Side-chain swaps in a minibinder designed against CutA

The target is the divalent-cation tolerance protein CutA.

Target sequence: MTNRDFIVVTTTHDDEAKARELAAAVVRERLAACAQVYAVRSVYWWDGEVQDASEWRIDLKTRAAVGDRLAARIGELHSYDTPEIIGVPVVTGSSAYLDWVRAETTG

Starting binder sequence: SPRRAVERAAEEARRDLRAGARRLQELVETPPDRMMRAFARALIEALRELGADDEADRLEEEYEEYPSNSKRLRRVIREILAELAR

Computed backbone of the complex, before any changes:
Amino acid sequence: MTNRDFIVVTTTHDDEAKARELAAAVVRERLAACAQVYAVRSVYWWDGEVQDASEWRIDLKTRAAVGDRLAARIGELHSYDTPEIIGVPVVTGSSAYLDWVRAETTG
Amino acid sequence: SPRRAVERAAEEARRDLRAGARRLQELVETPPDRMMRAFARALIEALRELGADDEADRLEEEYEEYPSNSKRLRRVIREILAELAR
Repeated sequence: MTNRDFIVVTTTHDDEAKARELAAAVVRERLAACAQVYAVRSVYWWDGEVQDASEWRIDLKTRAAVGDRLAARIGELHSYDTPEIIGVPVVTGSSAYLDWVRAETTG
Repeated sequence: SPRRAVERAAEEARRDLRAGARRLQELVETPPDRMMRAFARALIEALRELGADDEADRLEEEYEEYPSNSKRLRRVIREILAELAR
């Protein structure tokens, strides 16, 4: 493991505009350097049947030290009772890119 | 799809409104947030079919203004169903 200083935090929303608003807010607050918003299909059990739904996933690149604050802020901004909020450690990345992530996450 | 689950509970409500409303009270707690927009729409239709037009209008107003606010939609639905279950 060569890089423990960075994390990708992910969340989702069923509405693109809400996903984009949340992404913009946390980048503006310097809690993430970059947010990528993209369409996904969510497959899950409910009411005895497998469901298939459209959602928008948000991937947020930030420093591991910021991760808990970012997750908490997502919870505050989200319009869900139980939003999906997961962090995944960055195990490798180009030094120039990771330096940029560090520089942009002062919040 | 939430449509079938809501329709099944609404069939019960046609025979006994309070019992059907109580079934719906249990049901509304189960959808994940991402399903609440579709759940609310299905419930609006079911309420109209039951003749609960004031309740359907109330939910539809919230739905049209805040279709993506699952927390708000679930709260309003809980309130409506509690009133019907009395």

All structures here are computer models, and every effect on binding is predicted from them rather than measured.

The P32L/R37M variant is predicted to engage the target far less strongly than the starting design. The binder's loop residue P32 rests against target Y44 and W46, whereas leucine reaches only W46. In binder helix 3, R37 forms a salt bridge with target D15, which uncharged methionine cannot replace. Either loss could explain the result. Swaps carry forward only when a variant improves on the best design so far, so both are dropped.

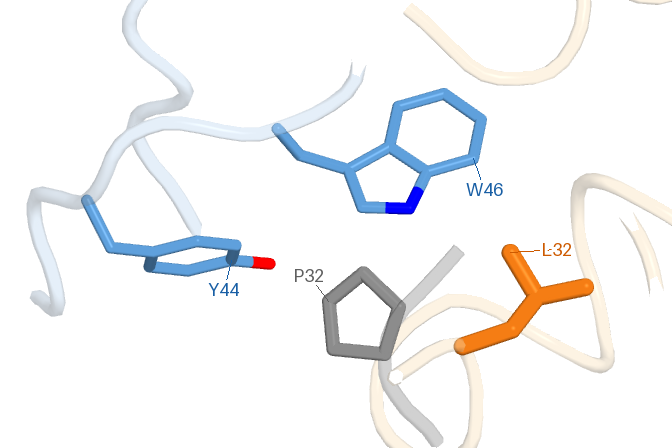
P32L beside target Y44 and W46, with the old side chain in gray, the new one in orange and target residues in blue. Here and below, any dashes link polar atoms that lie close in one sampled model; the text counts only contacts that most of the models share.

With R34N and M35V, the modelled association seems to deteriorate sharply. In binder helix 3, R34 lies against target Y44 and pairs with the charge of E55, while M35 contacts target Y44, W46 and Q51. The variant cannot be placed reliably on the target, so its contacts are unknown, but both new side chains may be too short to reach these partners.

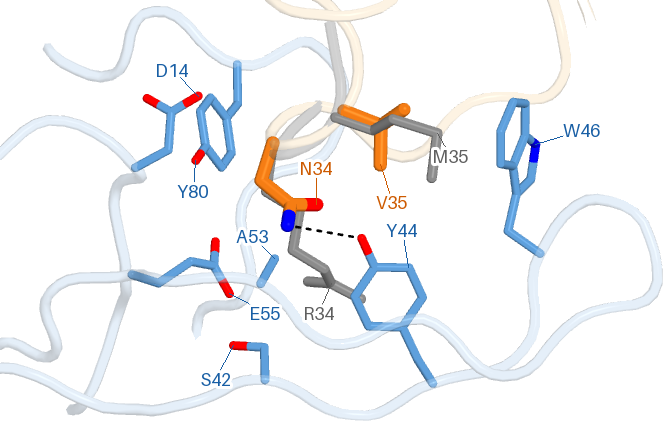
R34N and M35V, with target residues including Y44, W46 and E55.

When T30S and P31A are introduced, the predicted complex is tighter. At the end of binder helix 2, serine keeps threonine's hydrogen bonds to target W46 but no longer packs against it. Alanine in the adjoining loop touches W46 as proline does, and binder S68 gains contact with target K18. The smaller residues may let the binder settle more comfortably, though the contacts do not clearly explain the gain. Both swaps carry forward.

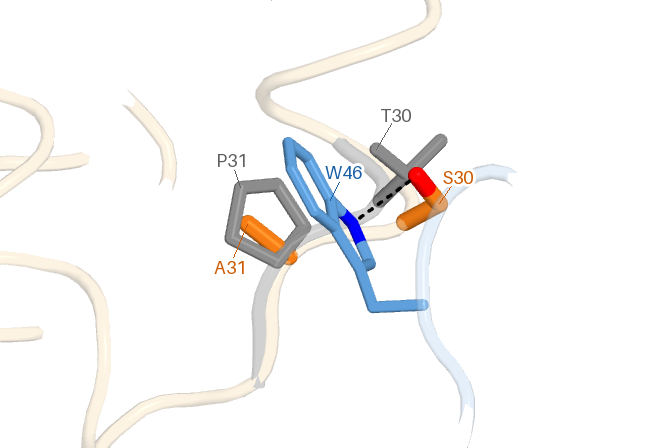
T30S and P31A next to target W46.

For this binder, combining P2R and L27F is predicted to hinder binding severely. In the best design so far, P2 in helix 1 and L27 in helix 2 both lie against target W46, and L27 also meets target D47. No dependable arrangement emerges for the variant. Larger side chains might crowd the tryptophan, but neither swap can be singled out.

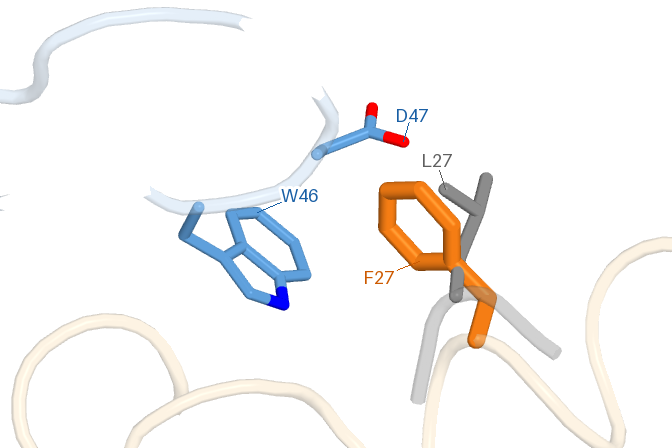
L27F near target W46 and D47.

Relative to the best design so far, S68R with S70I is predicted to bind worse. Arginine at binder loop position 68 trades a hydrogen bond with target D15 for a salt bridge. In binder helix 5, isoleucine at 70 touches target S79 and Y80 but loses serine's hydrogen bonds to the S79 backbone. That loss may outweigh the added charge pairs, which include one between binder R37 and target D14.

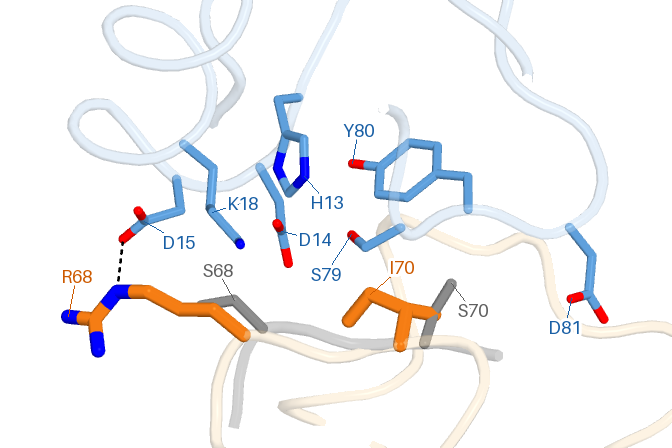
S68R and S70I, with target residues including D15, K18, S79 and Y80.

The binder with R37N and R74G is expected to bind less avidly than the best design so far. Each swap removes a salt bridge: asparagine at 37 loses target D15 and only grazes D14, while glycine at 74, in helix 5, loses target D81. These acidic target loops appear to favor long, positively charged partners, and glycine may also loosen the helix.

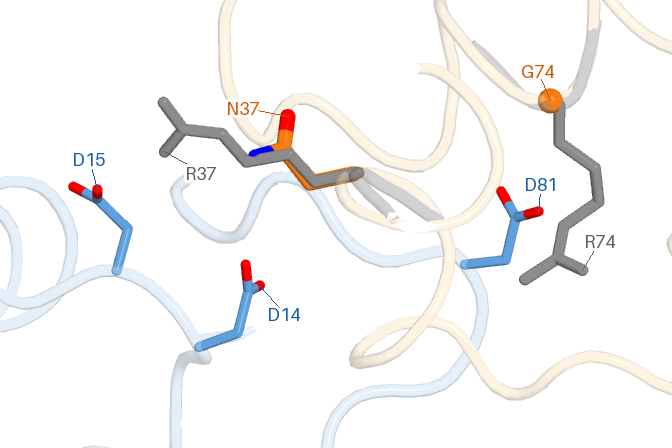
R37N and R74G with target D14, D15 and D81.

The F39Y/S68W variant is predicted to engage the target more strongly than the best design so far. Tryptophan at 68 gives up serine's hydrogen bond to target D15, but keeps the backbone hydrogen bond to target S79 and spreads across D15, K18 and now S79. Tyrosine at 39, in binder helix 3, makes no lasting contact with the target. The broad tryptophan ring is a plausible source of the gain, although the swaps are not tested separately. Both carry forward, despite a lost salt bridge between binder R8 and target D47.

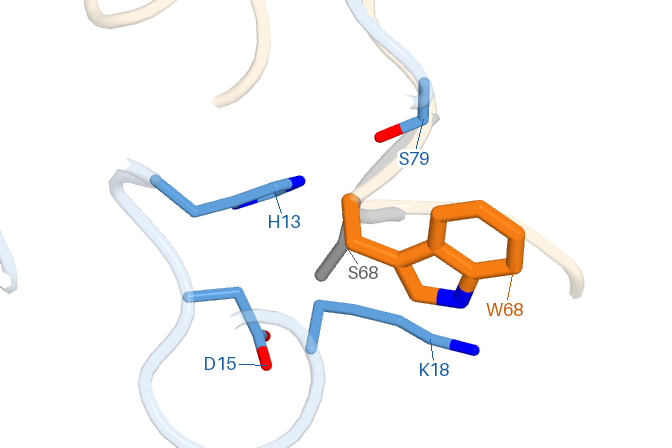
S68W among target H13, D15, K18 and S79.

With P32I and W68Q, the computed association seems to deteriorate greatly. The swaps remove the binder proline that meets target Y44 and W46 and the ring that covers target D15, K18 and S79. The variant's position on the target is uncertain. Proline restricts the backbone, so a more flexible loop may add to the cost of a smaller packing surface at 68.

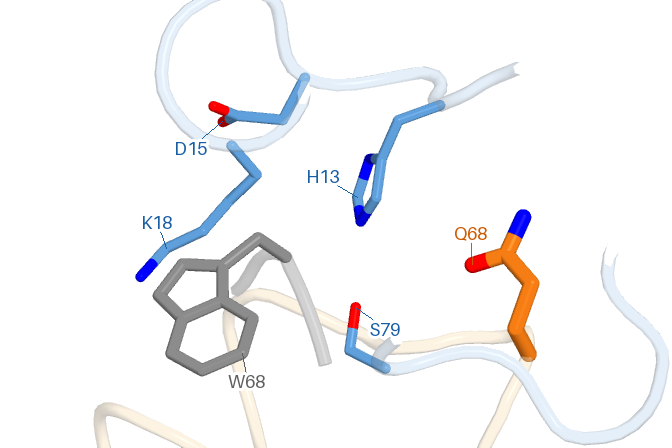
W68Q, laid onto the earlier design's pose, with target H13, D15, K18 and S79.

When R34Y and M35L are introduced, the predicted complex is much weaker. Tyrosine at 34 touches target D14, S42, A53 and E55, but cannot form arginine's salt bridge with E55. Leucine at 35 retains target W46 and Q51, and neither new residue packs against target Y44. Touching more of the surface apparently does not compensate for losing the charge pair and the Y44 packing.

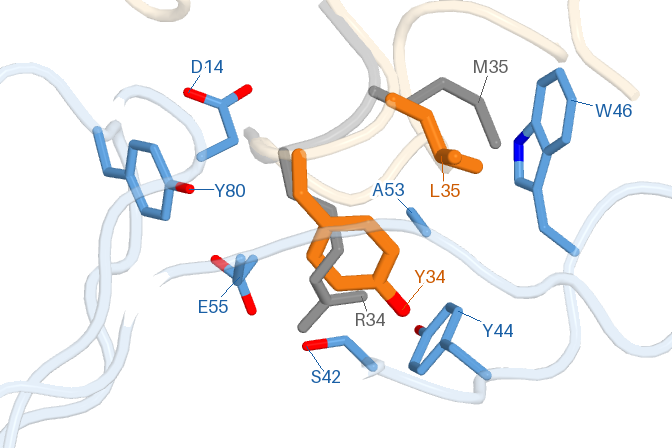
R34Y and M35L, with target residues including S42, Y44, W46 and E55.

For this binder, N69S together with K71L hinders predicted binding. In the binder loop, N69 sits against target S79, which the shorter serine hardly reaches. Leucine at 71, in helix 5, preserves lysine's backbone hydrogen bond to S79 and its packing with target S79, Y80 and D81. The decline may reflect the reduced contact at 69 or the removal of a positive charge near D81.

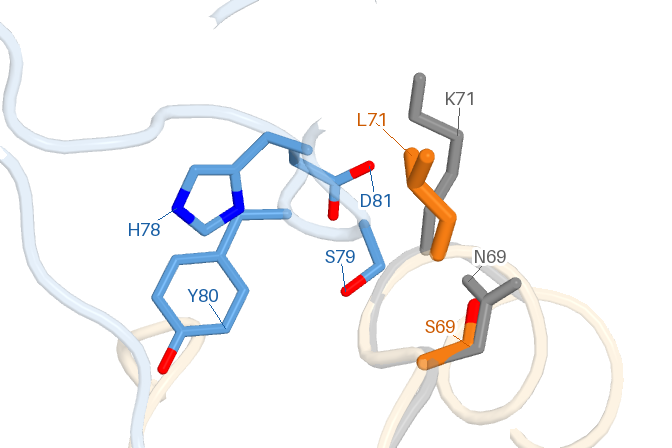
K71L and N69S beside target H78, S79, Y80 and D81.

Relative to the best design so far, L27N with R37K is computed to bind worse. Polar asparagine at 27 still touches target W46 but loses D47, and binder P2 also loses its contact with W46. Lysine at 37 remains positive yet forms no salt bridge with target D15, suggesting that this pairing needs arginine's reach or geometry. New salt bridges from binder R8 to target D47 and E49 do not make up the difference.

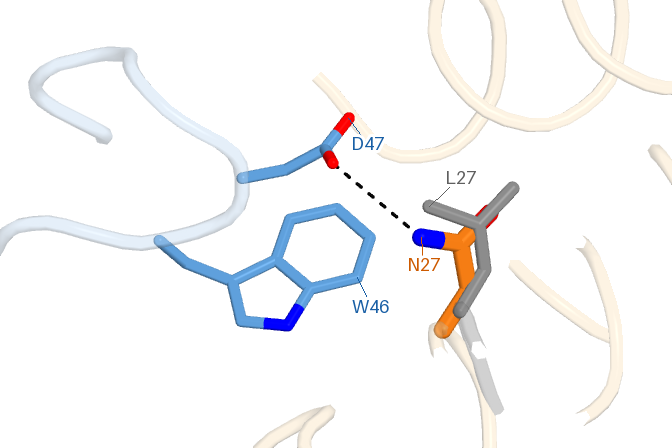
L27N near target W46 and D47.

The binder with L27I and M35L is expected to bind far less avidly than the best design so far. Both new residues still meet target W46, but isoleucine at 27 loses target D47 and leucine at 35 loses target Q51. The penalty is large for such conservative swaps, which suggests that side-chain shape matters around W46 and that hydrophobicity alone is insufficient.

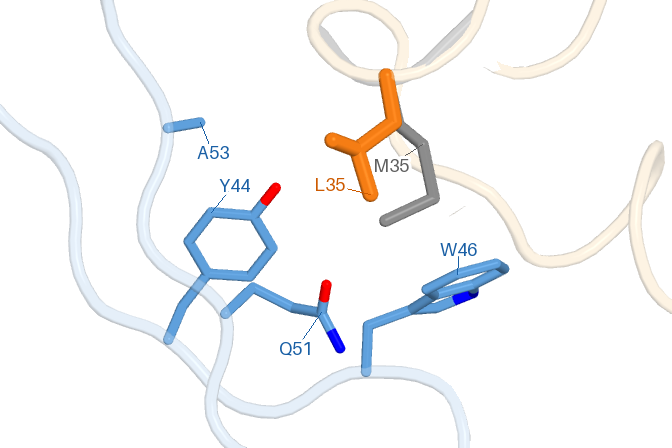
M35L with target Y44, W46, Q51 and A53.

The D33M/M35Y variant is predicted to engage the target much less strongly than the best design so far. In binder helix 3, D33 lies against target Y80 and D81 and hydrogen-bonds to the backbone of D81 and T82, despite the nearby negative charge of D81. Methionine removes that like-charge pairing but also the bonding carboxylate, while tyrosine at 35 puts a rigid ring where a flexible chain meets target Y44 and W46. Either could be responsible, as no trustworthy complex emerges.

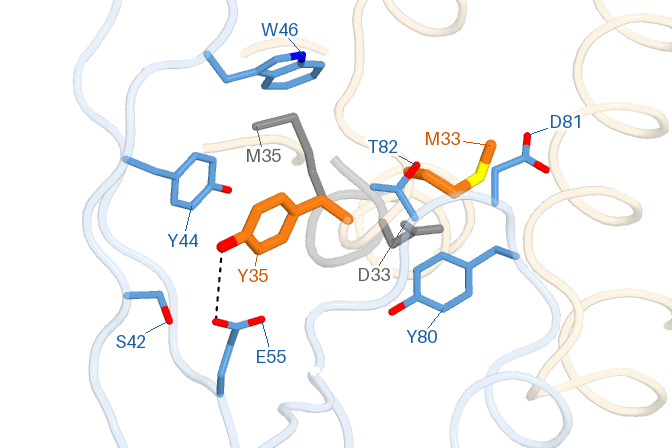
M35Y and D33M, with target residues including Y44, W46, D81 and T82.

With A31W and D33L, the modelled association seems to deteriorate markedly, and the binder has no well-defined placement. Tryptophan may be too bulky for the loop position where binder A31 touches target W46. Leucine at 33 resembles aspartate in shape, but its side chain cannot accept hydrogen bonds from the target backbone at D81 and T82.

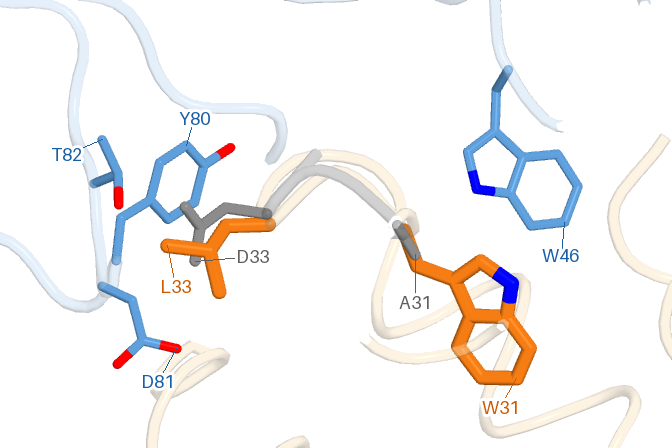
D33L and A31W, laid onto the earlier design's pose, with target W46, Y80, D81 and T82.

When R34V and R37H are introduced, the computed complex is far weaker. Valine at 34 still contacts target Y44 and E55 and adds A53, but the salt bridge to E55 is gone. Histidine at 37 loses the bridge to target D15, and binder W68 no longer packs against target K18 or S79. Because the Y44 contact survives here, the result suggests that helix 3 needs its charge pairs as well as its packing.

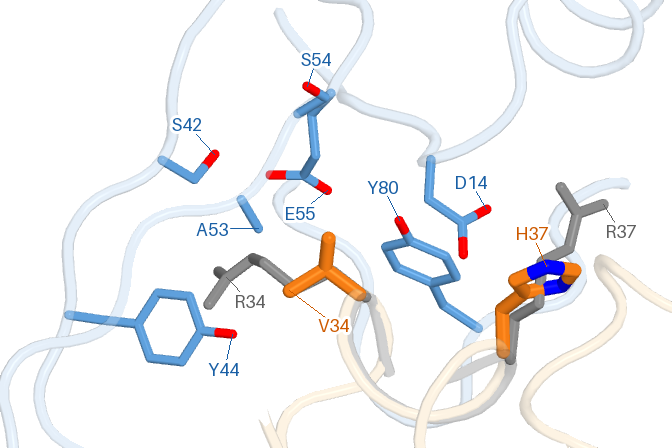
R34V and R37H, with target residues including D14, Y44, A53 and E55.

For this binder, P2L with R74L is predicted to hinder binding greatly. Leucine at 2 maintains contact with target W46, whereas leucine at 74 gives up the salt bridge to target D81 and finds no stable partner. Binder P32 also loses W46, and the backbone hydrogen bond of binder S1 moves from target Q51 to E49. Both the missing charge pair and these shifts may contribute.

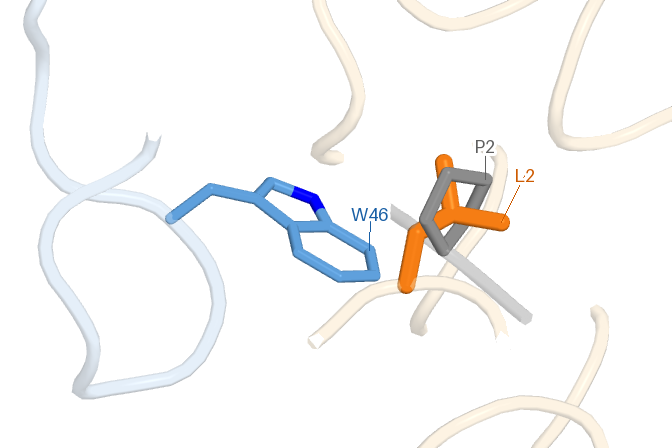
P2L next to target W46.

Relative to the best design so far, D33I with N69Y is predicted to bind far worse. Isoleucine lacks the oxygen atoms with which binder D33 bonds to the backbone of target D81 and T82, and tyrosine adds bulk where binder N69 meets target S79. Both swaps thus face the same target loop, but the variant's placement is too uncertain to show what happens there.

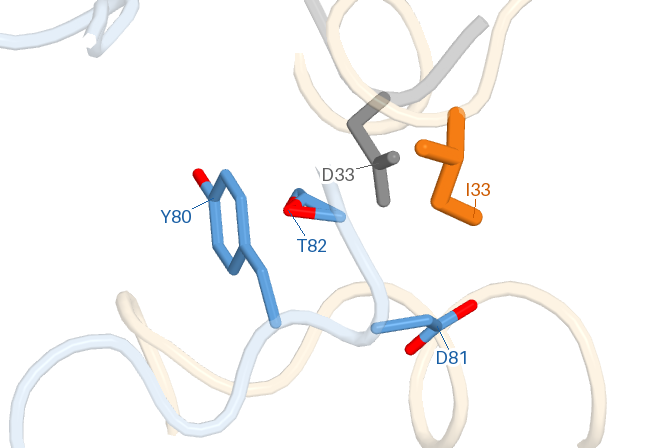
D33I beside target Y80, D81 and T82.

The binder with D33Q and M35F is expected to bind much less avidly than the best design so far, and no reliable bound structure is obtained. Glutamine can form hydrogen bonds, but it is longer than aspartate and uncharged, so it may fit poorly against the backbone of target D81 and T82. Phenylalanine may be too rigid to follow methionine's path along target Y44, W46 and Q51.

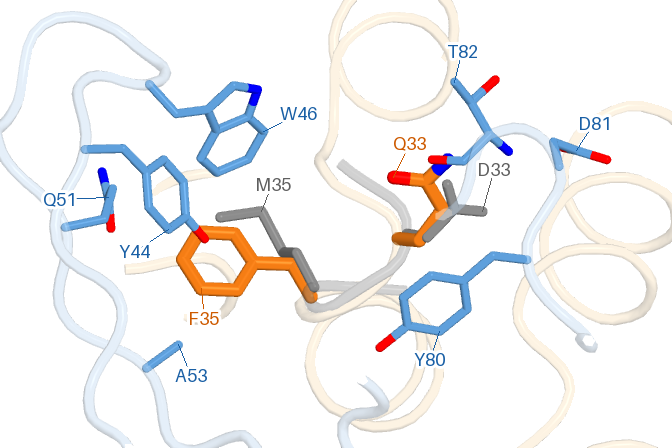
D33Q and M35F, with target residues including Y44, W46, Q51, D81 and T82.

The best design overall carries T30S, P31A, F39Y and S68W. It is predicted to bind far better than the starting design, and its interface is modelled with confidence.

Final binder sequence: SPRRAVERAAEEARRDLRAGARRLQELVESAPDRMMRAYARALIEALRELGADDEADRLEEEYEEYPWNSKRLRRVIREILAELAR

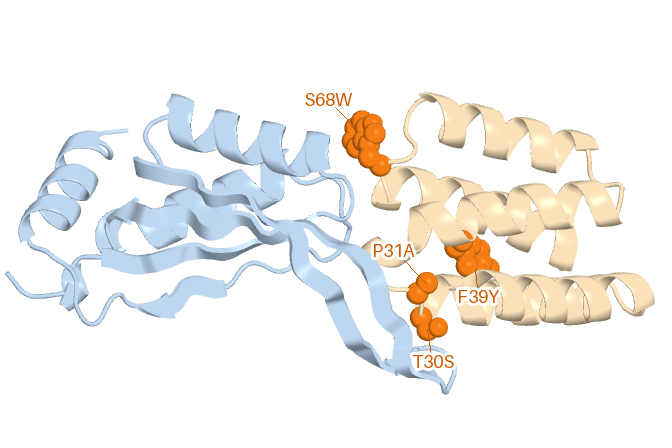
The whole final complex, with the target in pale blue, the binder in pale orange and side chains that differ from the start as orange spheres.

Because every variant contains two swaps, preferences at single positions are inferences. Around target Y44 and W46, the predictions favor closely fitted, mostly nonpolar side chains: binder P2, A5, L27, P32 and a flexible M35, with a small hydrogen-bonding serine at 30 and alanine at 31. Every variant that puts a branched or aromatic residue at 35, or replaces either proline, is predicted to bind far worse.

Along the target loop from S79 to T82, the predictions favor hydrogen bonds to the backbone, supplied by binder D33, S70 and the main chain of K71, with N69 packed alongside. Aspartate is preferred at 33 despite its proximity to target D81. At binder position 68, a broad tryptophan ring spanning target D15, K18 and S79 is favored, at least in company with binder Y39.

The target's acidic residues are best matched by arginines, with binder R34, R37 and R74 pairing with target E55, D15 and D81, respectively. Overall, the predictions favor designs that keep these charge pairs and that avoid trading backbone hydrogen bonds for hydrophobic contact or adding bulk around target W46.